Engineer: This site sets a mixed chemical problem: a non-polar surface of valines, prolines, a leucine and an alanine, interrupted by an arginine, a glutamate and a histidine. A binder has to cover the greasy parts without leaving the polar groups unanswered. The target is a YlxR domain-containing protein from Actinomycetes, and the binder is a nanobody.
Target sequence: MRRHGKLEYGGQAAPLRTCVGCRIRTVKSELLRLVVVEGRVVPDPLGRLPGRGASLHPTLRCLELAERRRAFPRAFRVTGPLDATPVRAHLEGLDAD
Starting binder sequence: QVQLQESGGGSVQAGGSLRLSCVASGSISSIILMDWYRQAPGKQRELVAGILSTGGTYYGDFVKGRFTISRDNAKNTVYLQMDSLKPEDTAVYYCAALIITPSGRPGRYWGHGTQVTVSS

Structure prediction before any mutation:
Amino acid sequence: MRRHGKLEYGGQAAPLRTCVGCRIRTVKSELLRLVVVEGRVVPDPLGRLPGRGASLHPTLRCLELAERRRAFPRAFRVTGPLDATPVRAHLEGLDAD
Amino acid sequence: QVQLQESGGGSVQAGGSLRLSCVASGSISSIILMDWYRQAPGKQRELVAGILSTGGTYYGDFVKGRFTISRDNAKNTVYLQMDSLKPEDTAVYYCAALIITPSGRPGRYWGHGTQVTVSS
Repeated sequence: MRRHGKLEYGGQAAPLRTCVGCRIRTVKSELLRLVVVEGRVVPDPLGRLPGRGASLHPTLRCLELAERRRAFPRAFRVTGPLDATPVRAHLEGLDAD
Repeated sequence: QVQLQESGGGSVQAGGSLRLSCVASGSISSIILMDWYRQAPGKQRELVAGILSTGGTYYGDFVKGRFTISRDNAKNTVYLQMDSLKPEDTAVYYCAALIITPSGRPGRYWGHGTQVTVSS
């Protein structure tokens, strides 16, 4: 199992995170950080919002995988349903160009 | 202190249009999103539309293309253009926002609401 560590191959290490949708471990810069604010899952593209974060590939596919697996309550350690509408709106905006 | 002020409500005939505005002011470091909710007497408050600081928009299912949300980032203002209004759109409309204050804490803030009345 990989930790929140760095790759150690002959160069500058890059921080890794796991996508909560597809569960693939990827460089942090390729993932969208998400946080919960008042029961809503919101995108944090600059990585500056406080609180526990989760990482997601910025694709609707990975969002749908995360929702099917009920990954958000587990990742944020909360009970009850979370509203991911803000994340979906963000991802649809990326695809609408 | 953060304040949200709605404007633009009023009475119109069915088929008419209204444009709501909401201005956020006060101690704001950044805005995560702004959205509109509505509440008719005896009903639950429901999401109408929202817009992220990054530009993505979302709408309640009942909107069906009749309403358009937009934002003026320079003025911390969100607009709701409401076209093809129906009597069932009669409600108090509330502006809401998720905002980061200078202390770094995120929070949800609400306006006082503006009445929209649509006559048949």
Numbering simply runs along each chain as shown, not by an antibody scheme. What is the evidence behind the answers?

Analyst: Structures and changes in binding alike are computed predictions, not measurements. The starting design is the first reference, and each trial is compared with the best design so far.

Engineer: Trial 1 combines three mutations: Ile32 to Val in CDR1, with Leu52 to Val and Thr54 to His in CDR2. If they were adopted, would they be worth keeping for binding purposes?

Analyst: No, binding is predicted to decline by a large margin, so the reference stays. There, Ile32 rests on the target's Val42 and Leu49, Leu52 covers its Pro43, Pro86, Ala89 and His90, and Thr54 hydrogen-bonds to His90. The model can't place the variant reliably, so its new contacts are unknown. One possible reason is that Val, shorter than Leu, covers less non-polar surface at 52, but the three mutations can't be separated.

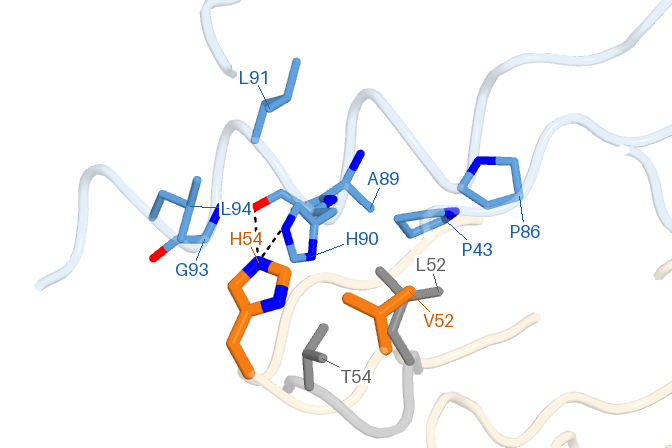
Close-up of Thr54 to His and Leu52 to Val, old side chains gray and new ones orange, near the target's Pro43, Pro86, Ala89 and His90 in blue. Throughout, dashed lines are the polar contacts of just the one model drawn; only those that persist from model to model count as bonds in the text.

Engineer: Trial 2 takes Leu33 to Ile in CDR1, Thr57 to Ile in CDR2 and Leu98 to Arg in CDR3. Is the set likely to strengthen binding?

Analyst: No, it probably weakens it, with a large predicted drop. The reference is unchanged. In it, Leu33 lies against the target's Arg40 and Pro86, Thr57 only grazes Ala89, and Leu98 covers Val37. No dependable placement emerges for the variant. Arg98 would bring a charge to a spot where Leu meets a non-polar valine, which may contribute, though the blame can't be assigned.

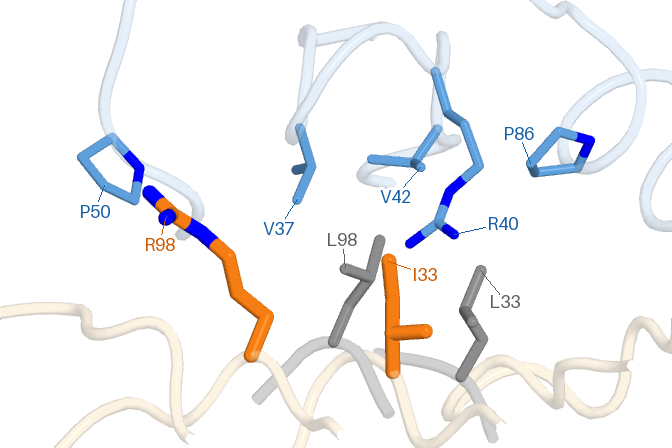
Close-up of Leu98 to Arg and Leu33 to Ile, with the target's Val37, Arg40, Val42, Pro50 and Pro86.

Engineer: Trial 3 changes Ile32 to Met and Asp35 to Glu in CDR1, and Tyr58 to Ile in CDR2. What is the direction of any change in binding to the target?

Analyst: Downward: binding is predicted to deteriorate badly, and the reference stands. Its Asp35 forms a salt bridge with the target's Arg40, while Tyr58 hydrogen-bonds to that same arginine and lies on Thr85 and Ala89. Ile32 sits on Val42 and Leu49. How the variant would sit is unclear. Glu35 keeps the negative charge, but Ile58 has no side-chain group able to hydrogen-bond to Arg40, a plausible part of the loss.

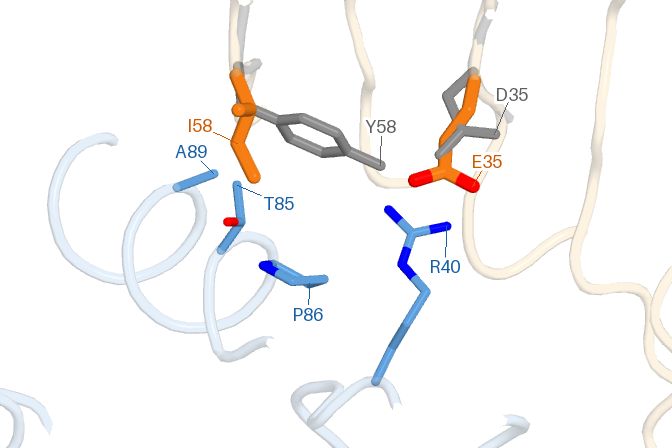
Close-up of Tyr58 to Ile and Asp35 to Glu, the variant laid onto the earlier design's pose, with the target's Arg40, Thr85, Pro86 and Ala89.

Engineer: Trial 4 is a single mutation, Leu33 to Ala in CDR1. Is this binder a worse binder with it than the reference is?

Analyst: Yes, it is predicted to bind far worse, and Leu33 is kept. That leucine rests on the target's Arg40 and Pro86. The model finds no credible position for the variant, so the effect on those contacts can't be read directly. Ala is much smaller, and the likely cost is non-polar contact. Because nothing else changes, the predicted loss belongs to this mutation.

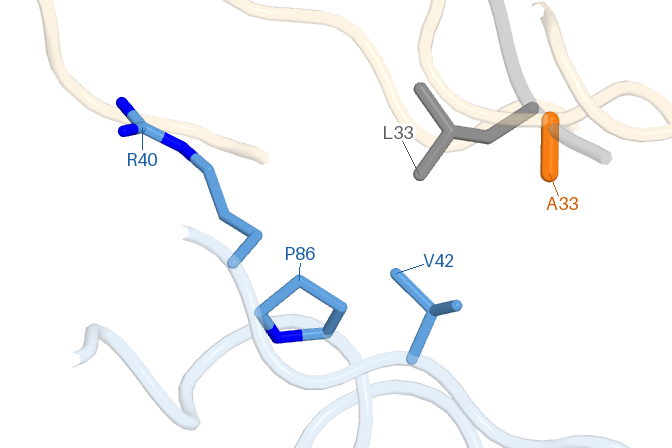
Close-up of Leu33 to Ala, with the target's Arg40, Val42 and Pro86.

Engineer: Trial 5 makes three CDR2 mutations: Leu52 to Val, Thr54 to Tyr and Tyr58 to Gln. Could you say whether that is a favourable change for binding the target?

Analyst: Unfavourable, by a large predicted margin; nothing is carried forward. Leu52 spans the target's Pro43, Pro86, Ala89 and His90, Thr54 hydrogen-bonds to His90, and Tyr58 joins a hydrogen bond to Arg40 with contact on Thr85 and Ala89. The variant's own arrangement is too uncertain to interpret. Gln58 stays polar but lacks the aromatic ring, which may matter here. The trial can't show which change does the damage.

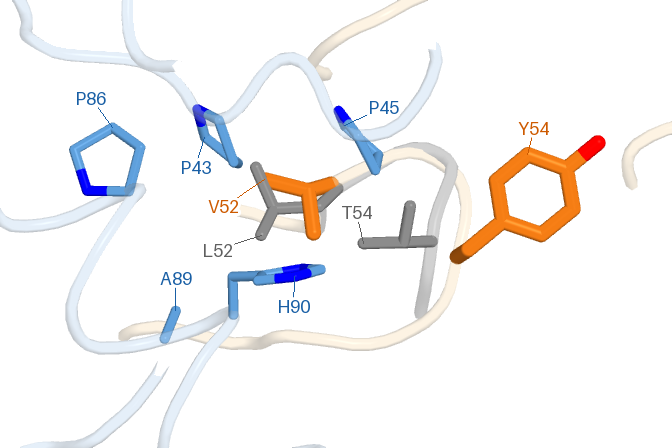
Close-up of Leu52 to Val and Thr54 to Tyr, the variant laid onto the earlier design's pose, with the target's Pro43, Pro45, Pro86, Ala89 and His90.

Engineer: Trial 6 changes only Thr57 to Ala, in CDR2. If adopted, would it be worth keeping for binding purposes?

Analyst: No, binding is predicted to decline, plainly but less drastically than in the trials so far. Thr57 remains in the reference. Residue 57 grazes the target's Ala89 before and after, so its own contact hardly changes. The losses appear elsewhere on the binder: Tyr37 and Thr54 lose their hydrogen bonds to Arg40 and His90, and Leu52 no longer covers Pro86. Thr57 may support the loop indirectly, but the contacts don't show how.

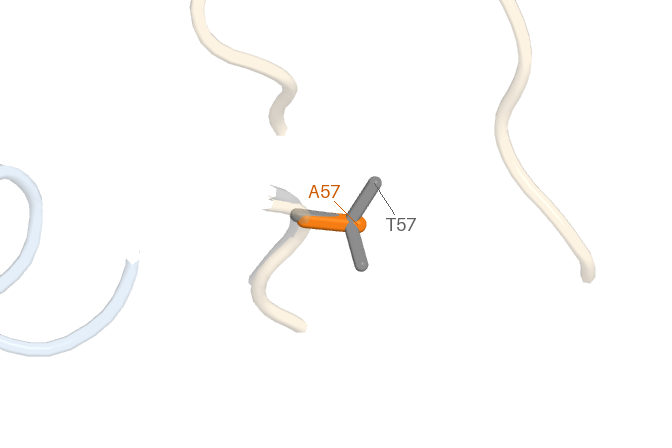
Close-up of Thr57 to Ala, with no target residue near enough to be drawn.

Engineer: Trial 7 brings together Thr54 to Ser and Gly56 to Tyr in CDR2, and Arg108 to Leu in CDR3. Is the combination likely to strengthen binding?

Analyst: No, it probably weakens it, and the predicted loss is large. The reference holds. In it, Thr54 hydrogen-bonds to the target's His90 and Gly56 just brushes Ala89. Arg108's side chain hydrogen-bonds to the backbone of Glu38, but its positive charge sits close to Arg40, which is also positive. The new contacts can't be trusted. Tyr56 puts a bulky ring where there was no side chain, so crowding is one possibility among three mutations.

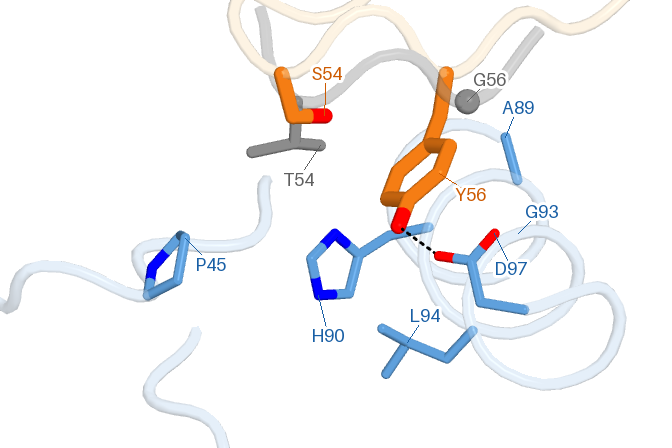
Close-up of Gly56 to Tyr and Thr54 to Ser, with the target's Pro45, Ala89, His90, Gly93, Leu94 and Asp97.

Engineer: Trial 8 tests Leu33 to Ile in CDR1 by itself. What is the direction of any change in binding to the target?

Analyst: Downward: binding is predicted to deteriorate greatly, so Leu33 stays. The original side chain lies on the target's Arg40 and Pro86, and the variant has no reliable placement to compare. Ile is non-polar and the same size as Leu but branches differently. Together with the Ala result, this suggests that shape matters at 33 as well as size.

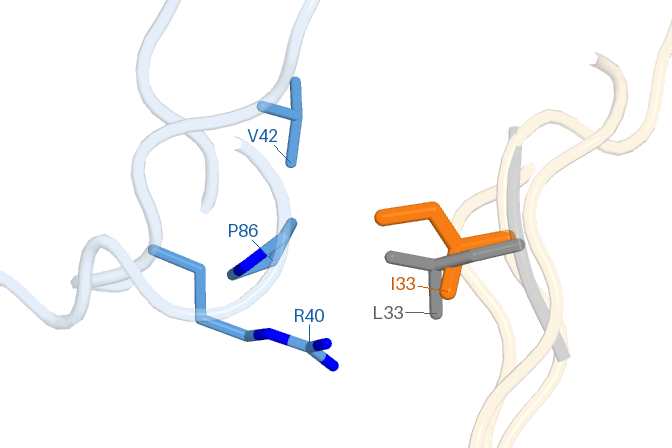
Close-up of Leu33 to Ile, with the target's Arg40, Val42 and Pro86.

Engineer: Trial 9 joins Tyr58 to Glu in CDR2 with Gly104 to Trp and Pro106 to Phe in CDR3. Is this binder a worse binder with them than the reference is?

Analyst: Yes, it is predicted to bind much worse, and none of the three is retained. Tyr58 contacts the target's Arg40, Thr85 and Ala89; Gly104 skims Pro50; Pro106 rests on Val37 and Pro50. The variant yields no pose worth reading. Trp104 and Phe106 both add bulk to CDR3, which may not fit there. Glu58 could in principle attract Arg40, but its separate effect is unknown.

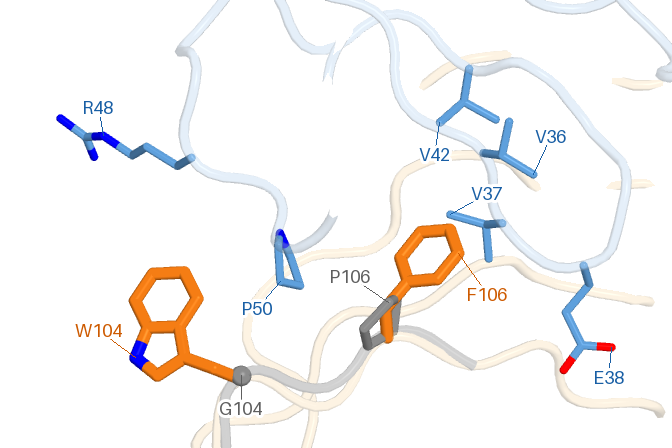
Close-up of Pro106 to Phe and Gly104 to Trp, the variant laid onto the earlier design's pose, with the target's Val36, Val37, Glu38, Val42, Arg48 and Pro50.

Engineer: Trial 10 is Leu52 to Met alone, in CDR2. Is it a favourable change for binding the target?

Analyst: Unfavourable, with a large predicted loss; Leu52 remains. It covers the target's Pro43, Pro86, Ala89 and His90, whereas the position of Met52 can't be established. Met is also non-polar and of similar size, so greasiness alone doesn't explain the result. Its different shape may be the problem, but the contacts don't settle it.

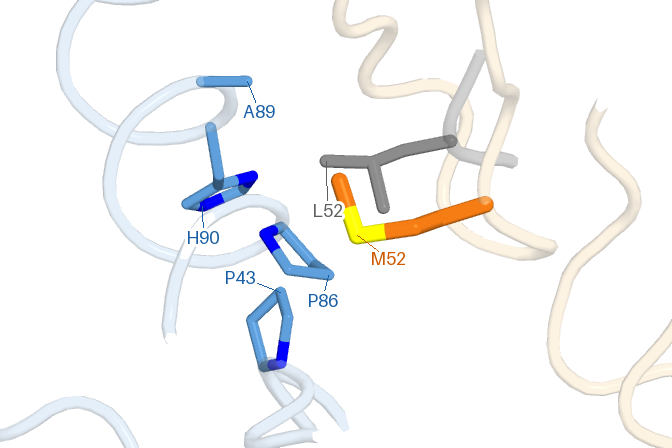
Close-up of Leu52 to Met, with the target's Pro43, Pro86, Ala89 and His90.

Engineer: Trial 11 changes Arg108 to Gln in CDR3. If adopted, would it be worth keeping for binding purposes?

Analyst: Yes, binding is predicted to improve, and the design with Gln108 becomes the reference. Arg108's side-chain hydrogen bond to the backbone of the target's Glu38 disappears, but Gln108 still lies against Glu38, and the binder's Leu98 now reaches that residue too. The likely benefit is removing a positive charge from beside the target's Arg40.

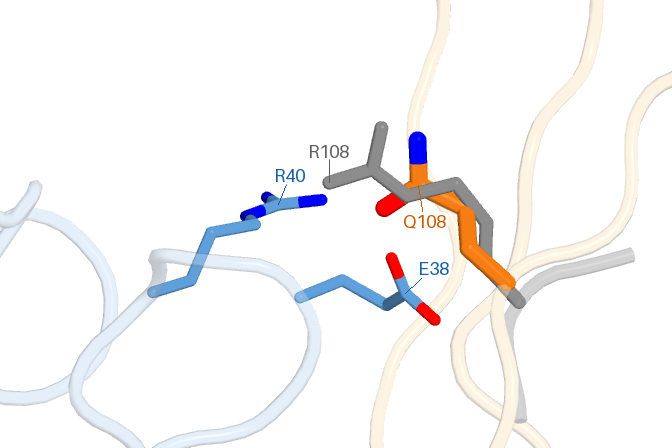
Close-up of Arg108 to Gln, with the target's Glu38 and Arg40.

Engineer: With Gln108 in place, trial 12 adds Thr54 to Asn in CDR2, and Leu98 to Ile and Gly107 to Arg in CDR3. Is that likely to strengthen binding?

Analyst: No, it probably weakens it, by a plain predicted margin, so the reference keeps Thr54, Leu98 and Gly107. Asn54 gains a hydrogen bond to the target's His90, which Thr54 only brushes in this reference. Gln108 gains hydrogen bonds to Glu38, through its backbone, and to Arg40. Against that, residue 98 trades Glu38 for Arg40 while keeping Val37, Arg107 makes only slight contact, Ile32 leaves Val42 and Leu52 leaves Pro43. Those losses may outweigh the gains, but the contacts don't prove it.

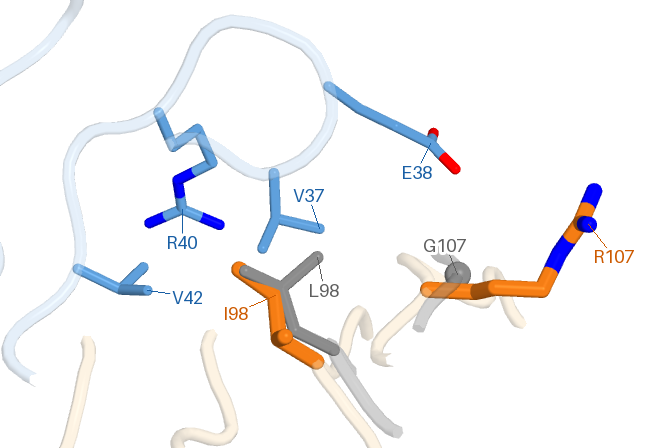
Close-up of Leu98 to Ile and Gly107 to Arg, with the target's Val37, Glu38, Arg40 and Val42.

Engineer: Trial 13 is Leu98 to Gly in CDR3. What is the direction of any change in binding to the target?

Analyst: Downward: a large deterioration is predicted, and Leu98 stays. In the reference it covers the target's Val37 and Glu38. The variant can't be placed with confidence, but Gly has no side chain to cover anything, which probably explains much of the loss. This is a single mutation, so the result is its own.

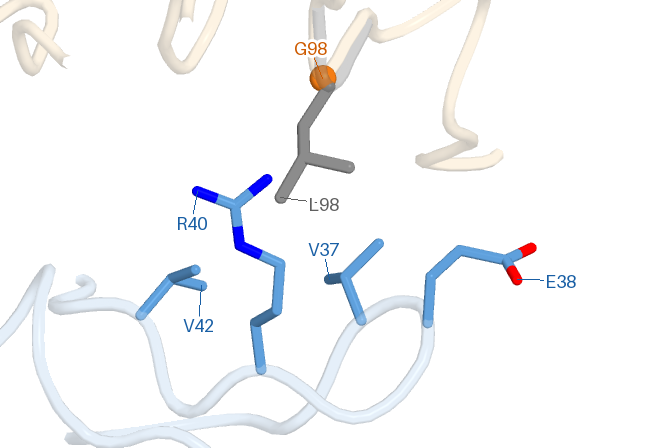
Close-up of Leu98 to Gly, the variant laid onto the earlier design's pose, with the target's Val37, Glu38, Arg40 and Val42.

Engineer: Trial 14 combines Leu52 to Ile in CDR2 with Leu98 to Ile and Gly107 to Asn in CDR3. Is this binder a worse binder with them than the reference is?

Analyst: Yes, it is predicted to bind worse, by a plain margin, and the reference is unchanged. Ile52 keeps the target's Pro86, Ala89 and His90 but loses Pro43. Ile98 keeps Val37 and exchanges Glu38 for Arg40, while Asn107 adds little. Thr54 settles on His90, and Gln108 gains hydrogen bonds to Arg40 and, through its backbone, to Glu38. On contacts alone this looks no poorer, so they don't explain the decline.

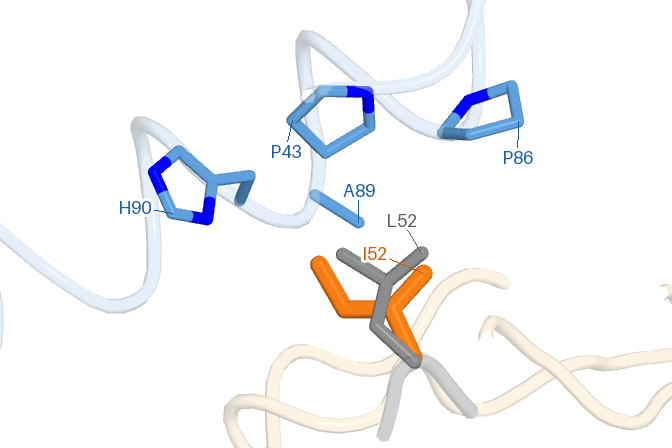
Close-up of Leu52 to Ile, with the target's Pro43, Pro86, Ala89 and His90.

Engineer: Trial 15 takes Leu33 to Phe in CDR1, Thr57 to Leu in CDR2 and Ile100 to Phe in CDR3. Is that a favourable change for binding the target?

Analyst: Unfavourable, with a large predicted loss; all three are dropped. Leu33 rests on the target's Arg40 and Pro86, Thr57 skirts Ala89, and Ile100 covers Leu49. No convincing pose exists for the variant. All three replacements are larger, so overcrowding is a reasonable inference, but not one that can be pinned to a single position.

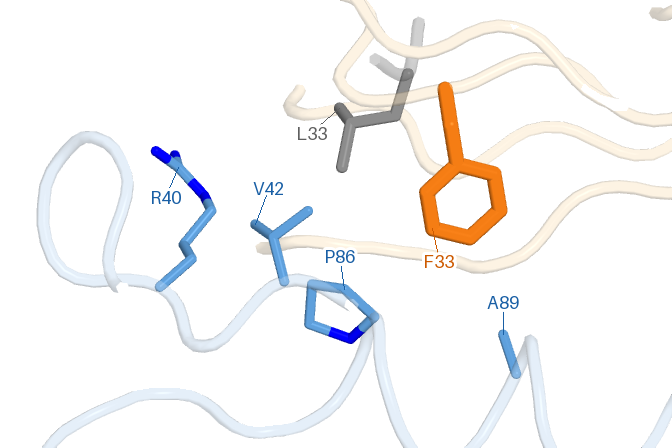
Close-up of Leu33 to Phe, with the target's Arg40, Val42, Pro86 and Ala89.

Engineer: Trial 16 puts Thr54 to Asn and Gly56 to Ser in CDR2 together with Ile100 to Val in CDR3. If adopted, would they be worth keeping for binding purposes?

Analyst: Yes, binding is predicted to improve, and all three join Gln108 in the new reference. Asn54 hydrogen-bonds to the target's His90, Ser56 lightly touches Ala89, His90 and Gly93, and Val100 has a looser hold on Leu49 than Ile100. Elsewhere, Gln108 gains hydrogen bonds to Arg40 and, through its backbone, to Glu38. Leu98 shifts from Glu38 to Arg40, and Leu52 gives up Pro43. The added polar contacts may explain the gain, but the mutations' shares can't be separated.

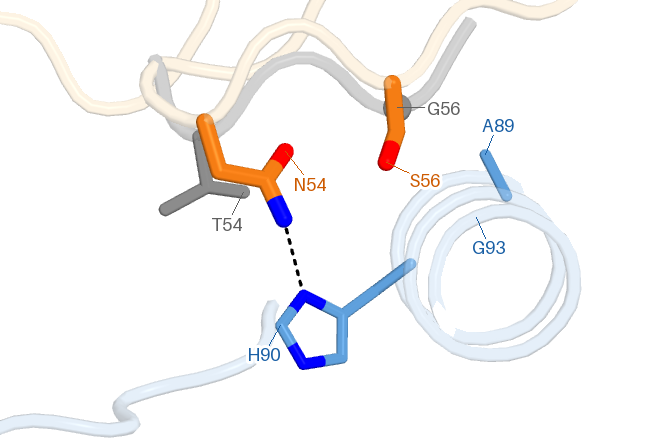
Close-up of Thr54 to Asn and Gly56 to Ser, with the target's Ala89, His90 and Gly93.

Engineer: Which design is best overall?

Analyst: The one from trial 16, carrying Asn54, Ser56, Val100 and Gln108. It is predicted to bind far better than the starting design, though whether it truly binds is unknown.
Final binder sequence: QVQLQESGGGSVQAGGSLRLSCVASGSISSIILMDWYRQAPGKQRELVAGILSNGSTYYGDFVKGRFTISRDNAKNTVYLQMDSLKPEDTAVYYCAALIVTPSGRPGQYWGHGTQVTVSS

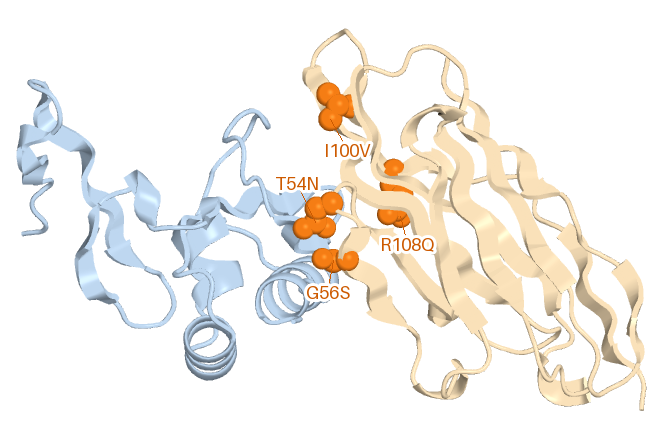
The whole final complex, target pale blue and binder pale orange, with the side chains that differ from the start as orange spheres.

Engineer: What does this target want from a binder?

Analyst: The predictions favor leucine at binder positions 33, 52 and 98, which cover the non-polar surface around the target's Val37, Pro86 and Ala89. Single mutations to Ala or Ile at 33, Met at 52 and Gly at 98 all cost heavily, so similar greasiness is no guarantee. Ile at 52 or 98 appears only in weaker combinations.

Around the target's Arg40, they favor keeping Asp35 for its salt bridge and Tyr58 for its hydrogen bond, though both were tested only within groups. Position 108 suits a neutral, polar Gln better than Arg, whose positive charge sits near Arg40. Leu108 failed only in company.

Facing His90, Asn54 is promising but unproven alone: it appears in one better and one worse combination. Small Ser56 and Val100 are acceptable within the best set, while Tyr56 and Phe100 occur only in failed groups. Thr57 is worth keeping despite its slight contact, since Ala there weakens predicted binding. Ile32 and Pro106 hold non-polar contacts, and no group that replaced either did well. The main things to avoid are trimming or reshaping the central leucines, placing positive charge beside Arg40, and, more tentatively, adding bulk to the loops.